# Substitutions in a minibinder against Pumilibacter HPr

The target was an HPr family phosphocarrier protein from Pumilibacter.

Target sequence: MVFKETAVGRVFTHTDAQQIVGRCMRYDSEITFEMGTKKINGKSLMGVISMALKSDDVVTVIAKGDDQEDALAAAVKMLSAKHPE

Starting binder sequence: MSEPIRQLEAFIRFVEDPIEAGKAGEIEAILPNLQKLFLNDLKNMVKEDLSPAMKRVLRKFIREFEKRPARNAQEFLDKLKYLAAKLKEAEAQ

Modelled complex:
């Protein structure tokens, strides 16, 4: 498995939560977002929303699977972006 | 309360807050995909280690939701609150 810690780049809106979950679902790897003691499935809309992500929150992304490096890079890029894609 | 109910309650606030602020249009704009992702969460939740009573509530709600998805933000919120109430009932058994 692979992991990386990143700072969240912006307050996540309704659209942001939907977009990151949708992107994570494109990967076969398991994707986990850790913040404090919380471990959230990155493919779970309700889970990601429950994190209430905002600027400068520190999240560890964990990916495990055949495409784990691509999954990690994609999730980190989306979490750290200052602007919506 | 259990983690699934806590996450559902957070999701309810997420939908309700824009509606109460007069911004229901923000939910309306993304409602089809929002419901699709929500339904996916429920189907995965049924596979988790939940009580049989809670699983029965989820399976029934999923069937009904697939037949008649919410047509607007308020209806979606009403369905979410209904599900939360039923899950809390089931958890208390």
């Amino acid at each position: 498995m692979v992991f990386k810690e990143t700072a969240v780049g912006r307050v996540f809106t309704h659209t942001d939560a939907q977009q990151i979950v949708g992107r994570c679902m494109r990967y076969d790897s398991e994707i986990t977002f850790e913040m404090g003691t919380k471990k959230i499935n990155g493919k779970s809309l309700m889970g990601v929303i429950s994190m209430a992500l905002k600027s400068d929150d520190v999240v560890t992304v964990i990916a495990k699977g055949d495409d784990q490096e691509d999954a990690l890079a994609a999730a980190v890029k989306m979490l750290s972006a200052k602007h919506p894609e | 309360m259990s983690e699934p109910i806590r996450q559902l309650e957070a999701f309810i606030r997420f939908v309700e807050d824009p509606i109460e602020a007069g911004k229901a249009g923000e939910i309306e704009a993304i409602l089809p995909n929002l419901q699709k992702l929500f339904l996916n969460d429920l189907k995965n939740m049924v596979k988790e280690d939940l009580s049989p009573a809670m699983k029965r509530v989820l399976r029934k709600f999923i069937r009904e939701f697939e037949k008649r998805p919410a047509r607007n933000a308020q209806e979606f919120l009403d369905k979410l609150k209904y599900l939360a109430a039923k899950l809390k009932e089931a958890e208390a058994q």

Every structure described here, and every gain, loss or absence of change, was computed rather than measured.

## Helix 2 at target Q18

The first mutant, L34I, replaced a binder helix 2 leucine whose backbone hydrogen-bonded to target Q18. It outperformed the starting design in silico and became the parent, the running best against which later mutants were compared. I34 lay against target Q18 and L45, and this packing may have outweighed the loss of the hydrogen bond and of binder N33's packing against Q18.

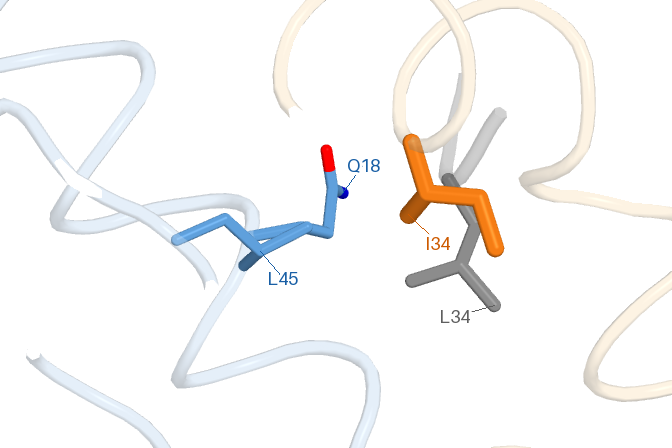
L34I beside target Q18 and L45, with the old side chain in gray, the new one in orange and target residues in blue. Here and below, any dashes link polar atoms that lie close in one sampled model; a bond that most other predictions lack is treated as absent in the text.

## Helix 1 at target H14 and S50

F14M changed a helix 1 residue that touched target H14 and I49 and made a backbone hydrogen bond to H14. The substitution was predicted to be harmless but was not retained. Methionine kept both contacts without the hydrogen bond, suggesting that an aromatic ring was not required.

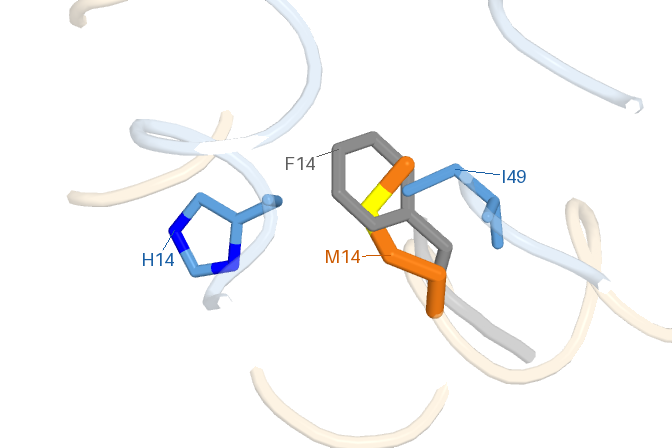
F14M with target H14 and I49.

A10I enlarged an alanine resting against target S50. Computed binding stayed about level, and the parent stood. Isoleucine reached only the same serine, so its extra bulk apparently bought nothing.

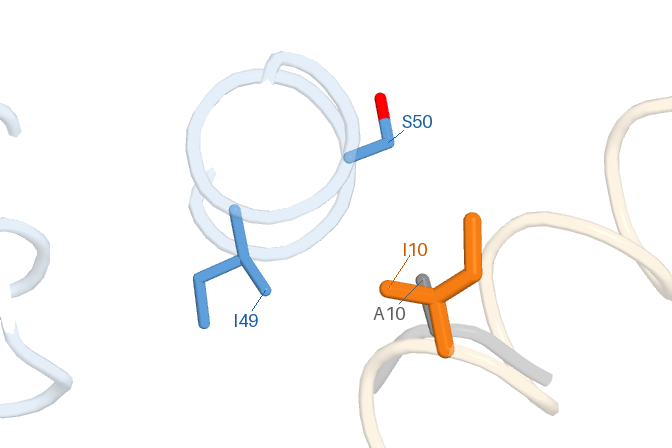
A10I with target I49 and S50.

## Helix 2 at target S44 to M46

In F38H/D41L, the original F38 contacted target M46, while D41 hydrogen-bonded to target S44 and the backbone of L45 and M46. This mutant was far less likely to bind, by the model. It could not be placed reliably on the target. Leucine cannot accept hydrogen bonds as a carboxylate does, a plausible cause, although the more polar histidine may have contributed.

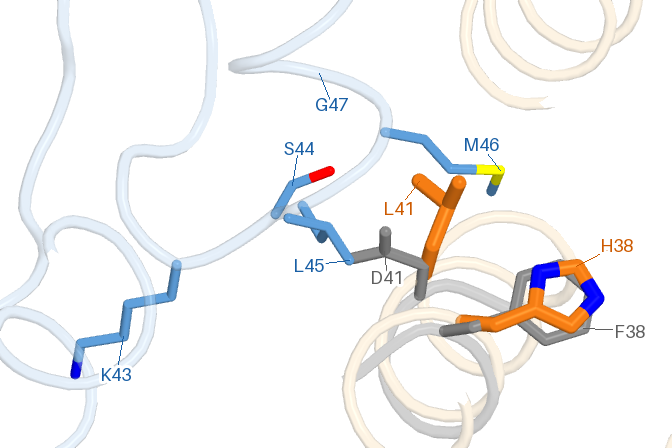
F38H/D41L laid onto the parent's pose, with target K43 to G47.

## The binder proline at target H14

P18K replaced a helix 1 proline that sat against target H14. Predicted affinity was much lower. Lysine only grazed H14 and binder I34 lost its contact with target Q18, for which new contacts from binder N40 to target M25 and K43 evidently did not compensate.

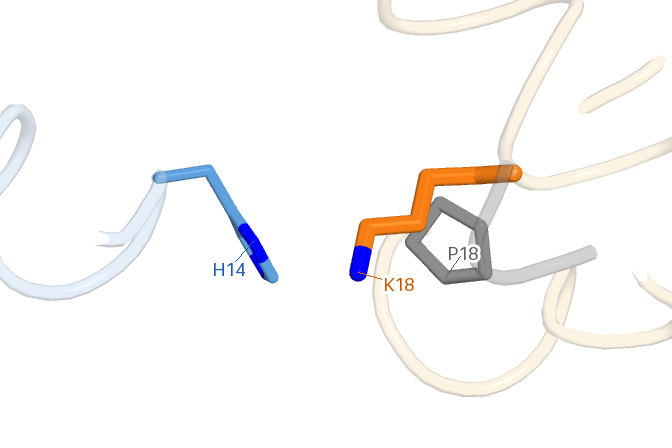
P18K with target H14.

P18Q put glutamine in place of the same proline. It underperformed in silico, though less severely. The same two contacts faded, suggesting that the compact, rigid proline seated this region better than either long, flexible side chain.

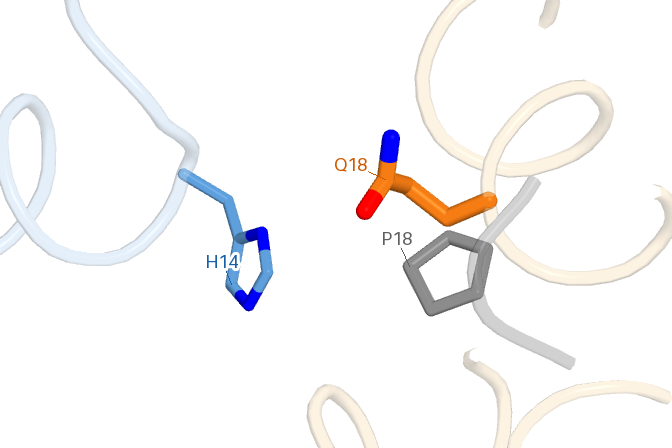
P18Q with target H14.

## Both helices along target S44 to S50

L37Y/D41E altered the hydrogen-bonding aspartate together with a leucine that contacted target Q18, V21 and L45. Computed binding went down sharply. No dependable pose emerged. Glutamate kept the charge but may have been too long for the hydrogen bonds, or tyrosine too large for the leucine's site.

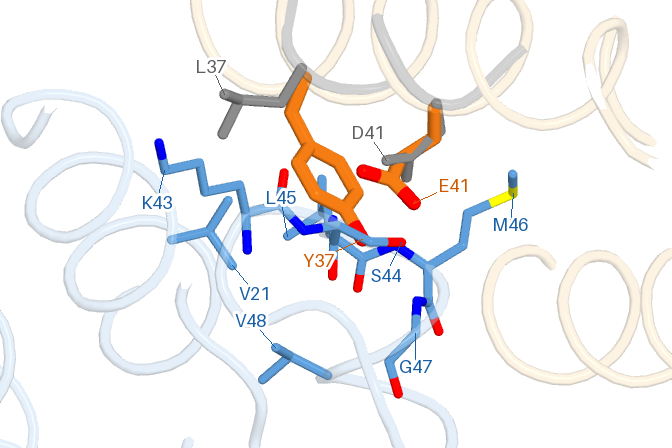
L37Y/D41E laid onto the parent's pose, with target V21 and K43 to V48.

A10S/F38L changed binder residues touching target S50 and M46, respectively. The pair was predicted to be harmful. Both contacts survived, but binder P18 no longer met target H14. Leucine may have covered M46 less well, though its effect was not separated from the serine's.

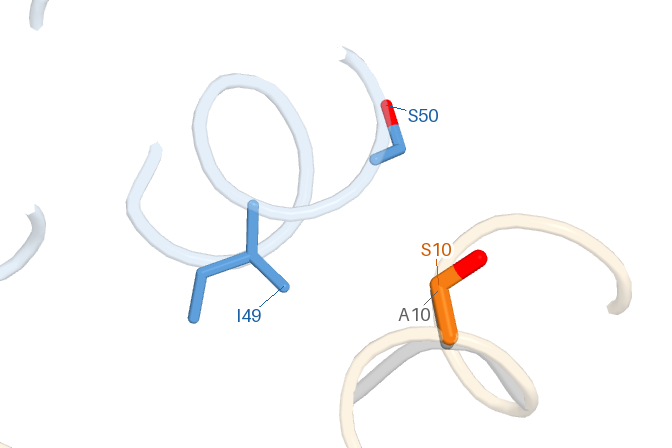
A10S with target I49 and S50.

In F11I/L42F, the helix 1 phenylalanine had spanned target L45, M46 and I49, whereas L42 in helix 2 only brushed M46. The mutant underperformed by a wide margin in silico. I11 and F42 each met only M46, binder F38 picked up L45 and I49, and binder L8 lost M46. Either substitution could have unsettled the packing around this methionine.

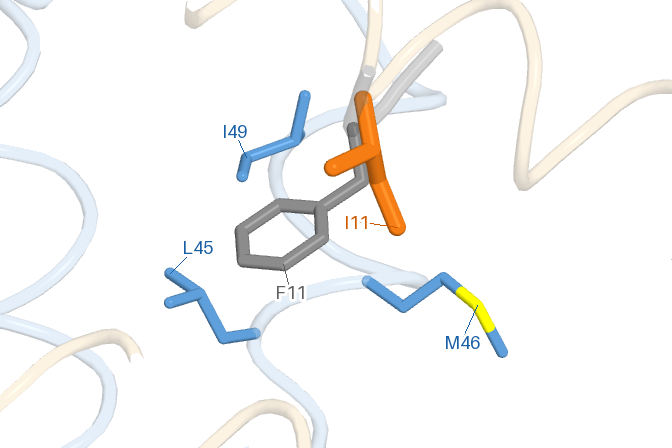
F11I with target L45, M46 and I49.

A10N/M45V replaced the alanine against target S50 and a helix 2 methionine at the fringe of target M46. Predicted affinity was lower, and the parent remained the L34I design. N10 hydrogen-bonded to S50, while V45 stayed marginal. These contacts did not explain the decline.

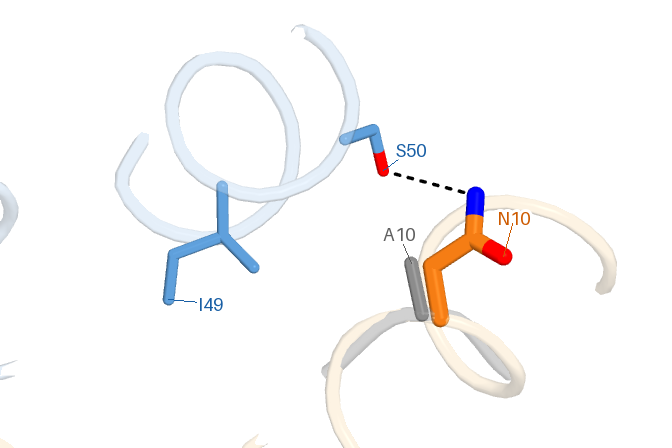
A10N with target I49 and S50.

## Contacts with target Q18, M46 and H14

I12V/I30T shortened a helix 1 residue with no persistent target contact and replaced a helix 2 isoleucine lying against target Q18. This mutant was more likely to bind, by the model, and became the parent. V12 remained away from the target, T30 hydrogen-bonded to Q18, and binder I34 lost target L45. A hydroxyl suits a glutamine amide and may explain the gain, but I30T was not tested alone.

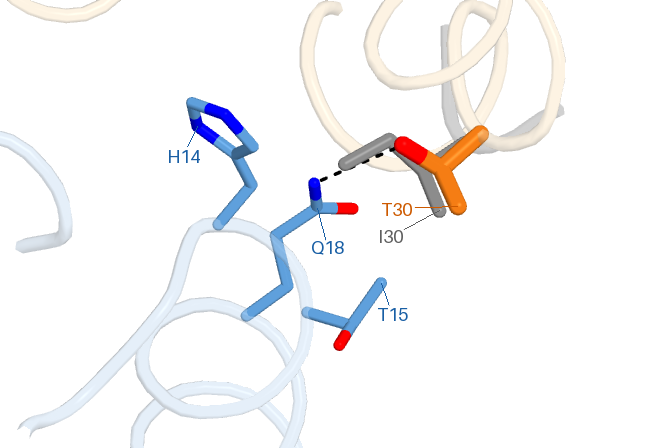
I30T with target H14, T15 and Q18.

F11L/M45W exchanged the phenylalanine spanning target L45, M46 and I49 and the binder methionine at the edge of M46. Computed binding went up, and both substitutions were carried forward. L11 touched only M46, which W45 now also contacted. The large indole may have helped enclose that hydrophobic side chain, although credit could not be divided.

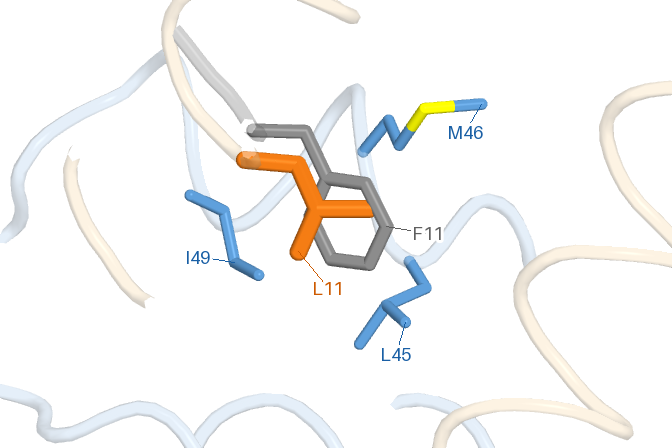
F11L with target L45, M46 and I49.

F14M/I34L revisited the phenylalanine against target H14 and I49 and the isoleucine against target Q18. The combination was predicted to be helpful and became the parent. M14 added a contact with target T13, and L34 regained its backbone hydrogen bond to Q18. Earlier, F14M had been neutral and isoleucine preferred at position 34, so these preferences probably depended on the surrounding residues.

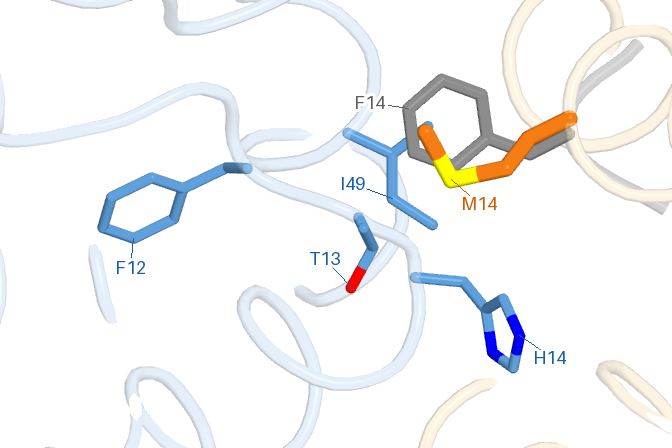
F14M with target F12, T13, H14 and I49.

## The hydrophobic core and its polar neighbors

L11W enlarged the binder leucine contacting target M46. Predicted affinity was far lower. Tryptophan reached target L45 as well as M46, but the binder shifted, and its Q7, L8 and A10 lost contacts with target G47, M46 and S50, respectively. The indole was probably too bulky for the original seating, despite new contacts elsewhere.

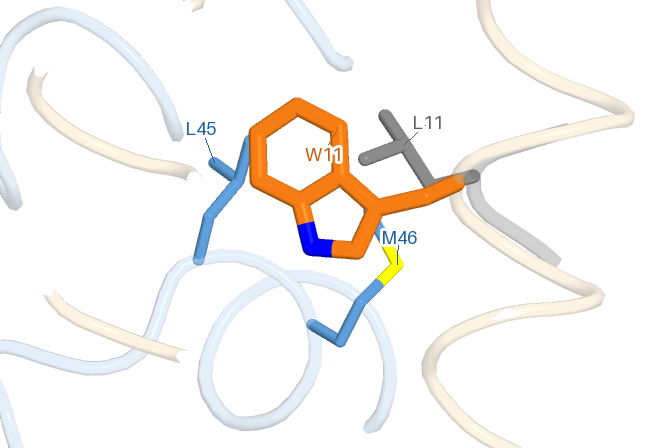
L11W with target L45 and M46, the parent laid onto the new pose.

R6E/L34M replaced a helix 1 arginine near the like-charged target K38, and the leucine that touched and hydrogen-bonded to target Q18. The mutant matched the parent in silico and was not kept. E6 found no lasting partner, so the charge reversal yielded no salt bridge. M34 retained the Q18 interactions and added target H14, perhaps offsetting binder M14's loss of target T13.

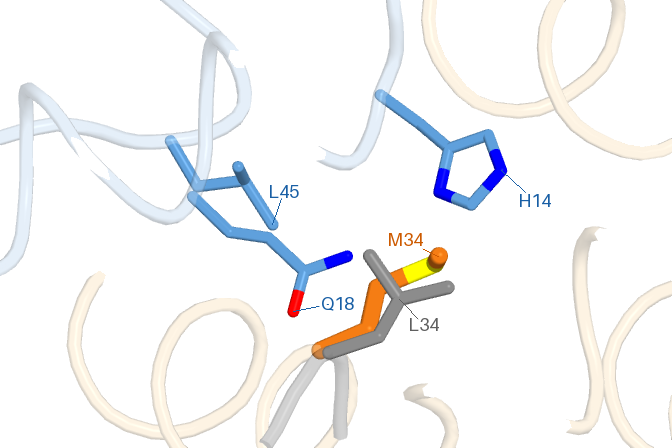
L34M with target H14, Q18 and L45.

R6Y/D41Y changed the same arginine near target K38 and the aspartate bonded to target S44, L45 and M46. The pair was predicted to be very harmful. As with the other D41 replacements, the pose was too uncertain to interpret. This recurrence implicated the aspartate, although each of those mutants carried a second substitution.

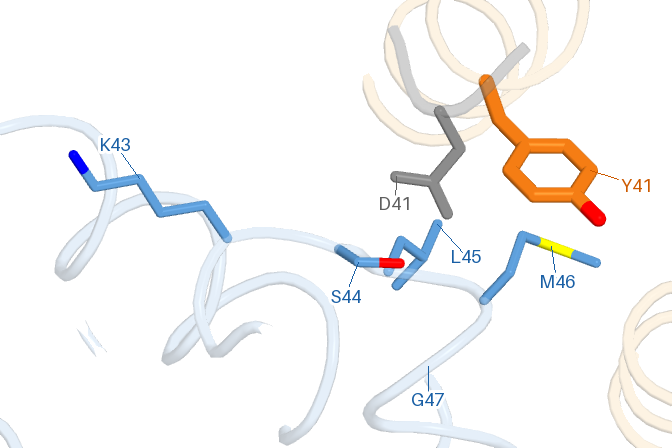
D41Y with target K43 to G47.

L11S/L37V shortened two binder leucines, the first against target M46 and the second against target Q18, V21 and L45. The mutant was much less likely to bind, by the model. S11 still touched M46, and V37 kept V21 and L45 but lost Q18. Both offered less hydrophobic surface, a likely reason for the drop.

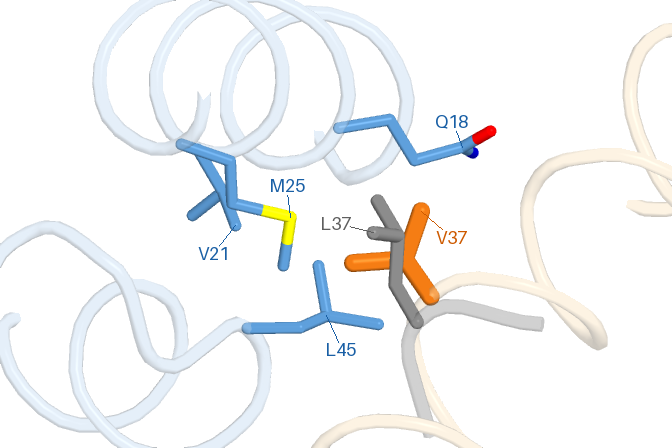
L37V with target Q18, V21, M25 and L45.

L11F/M14F restored the starting phenylalanines where leucine touched target M46 and methionine touched target T13, H14 and I49. Computed binding went down, and the parent was kept. F11 added target L45 and I49 and F14 held the methionine's contacts, but binder Q7 and L8 lost target G47 and M46. The two rings may have held that end of helix 1 away from the target.

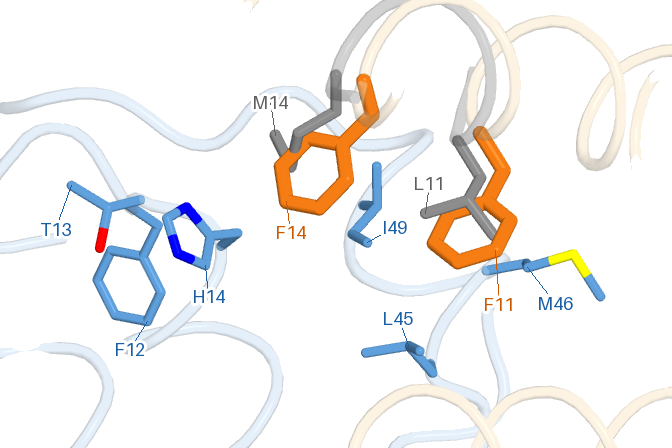
L11F/M14F with target F12, T13, H14, L45, M46 and I49.

## The overall interface

The best design was the parent established by F14M/I34L. It differed from the start by F11L/I12V/F14M/I30T/M45W, position 34 having returned to leucine. It far outperformed the start in silico, and its interface was predicted with confidence.

Final binder sequence: MSEPIRQLEALVRMVEDPIEAGKAGEIEATLPNLQKLFLNDLKNWVKEDLSPAMKRVLRKFIREFEKRPARNAQEFLDKLKYLAAKLKEAEAQ

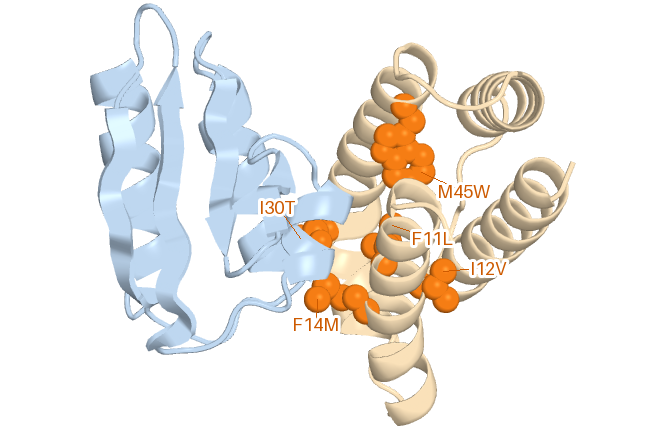
The final complex, with the target in pale blue, the binder in pale orange and side chains that differ from the start as orange spheres.

## What the target favored

The predictions favored surrounding target M46 with hydrophobic side chains, supplied by binder L8, L11, F38 and W45. Beside these, binder D41 offered a short carboxylate to target S44 and the backbone of L45 and M46. Binder L37 covered target V21 and L45, and the flexible M14 lay across target T13, H14 and I49. Target Q18 was best served by hydrogen-bonding partners: binder T30, N33 and the backbone of L34. Position 34 accepted leucine, isoleucine or methionine, depending on context, and position 10 tolerated alanine or isoleucine.

The predictions argued against tryptophan at binder position 11 and against lysine or glutamine in place of P18. On the less direct evidence of double mutants, they also disfavored replacing D41, L37 or F38, putting serine or isoleucine at position 11, making position 10 polar, and restoring both phenylalanines at positions 11 and 14.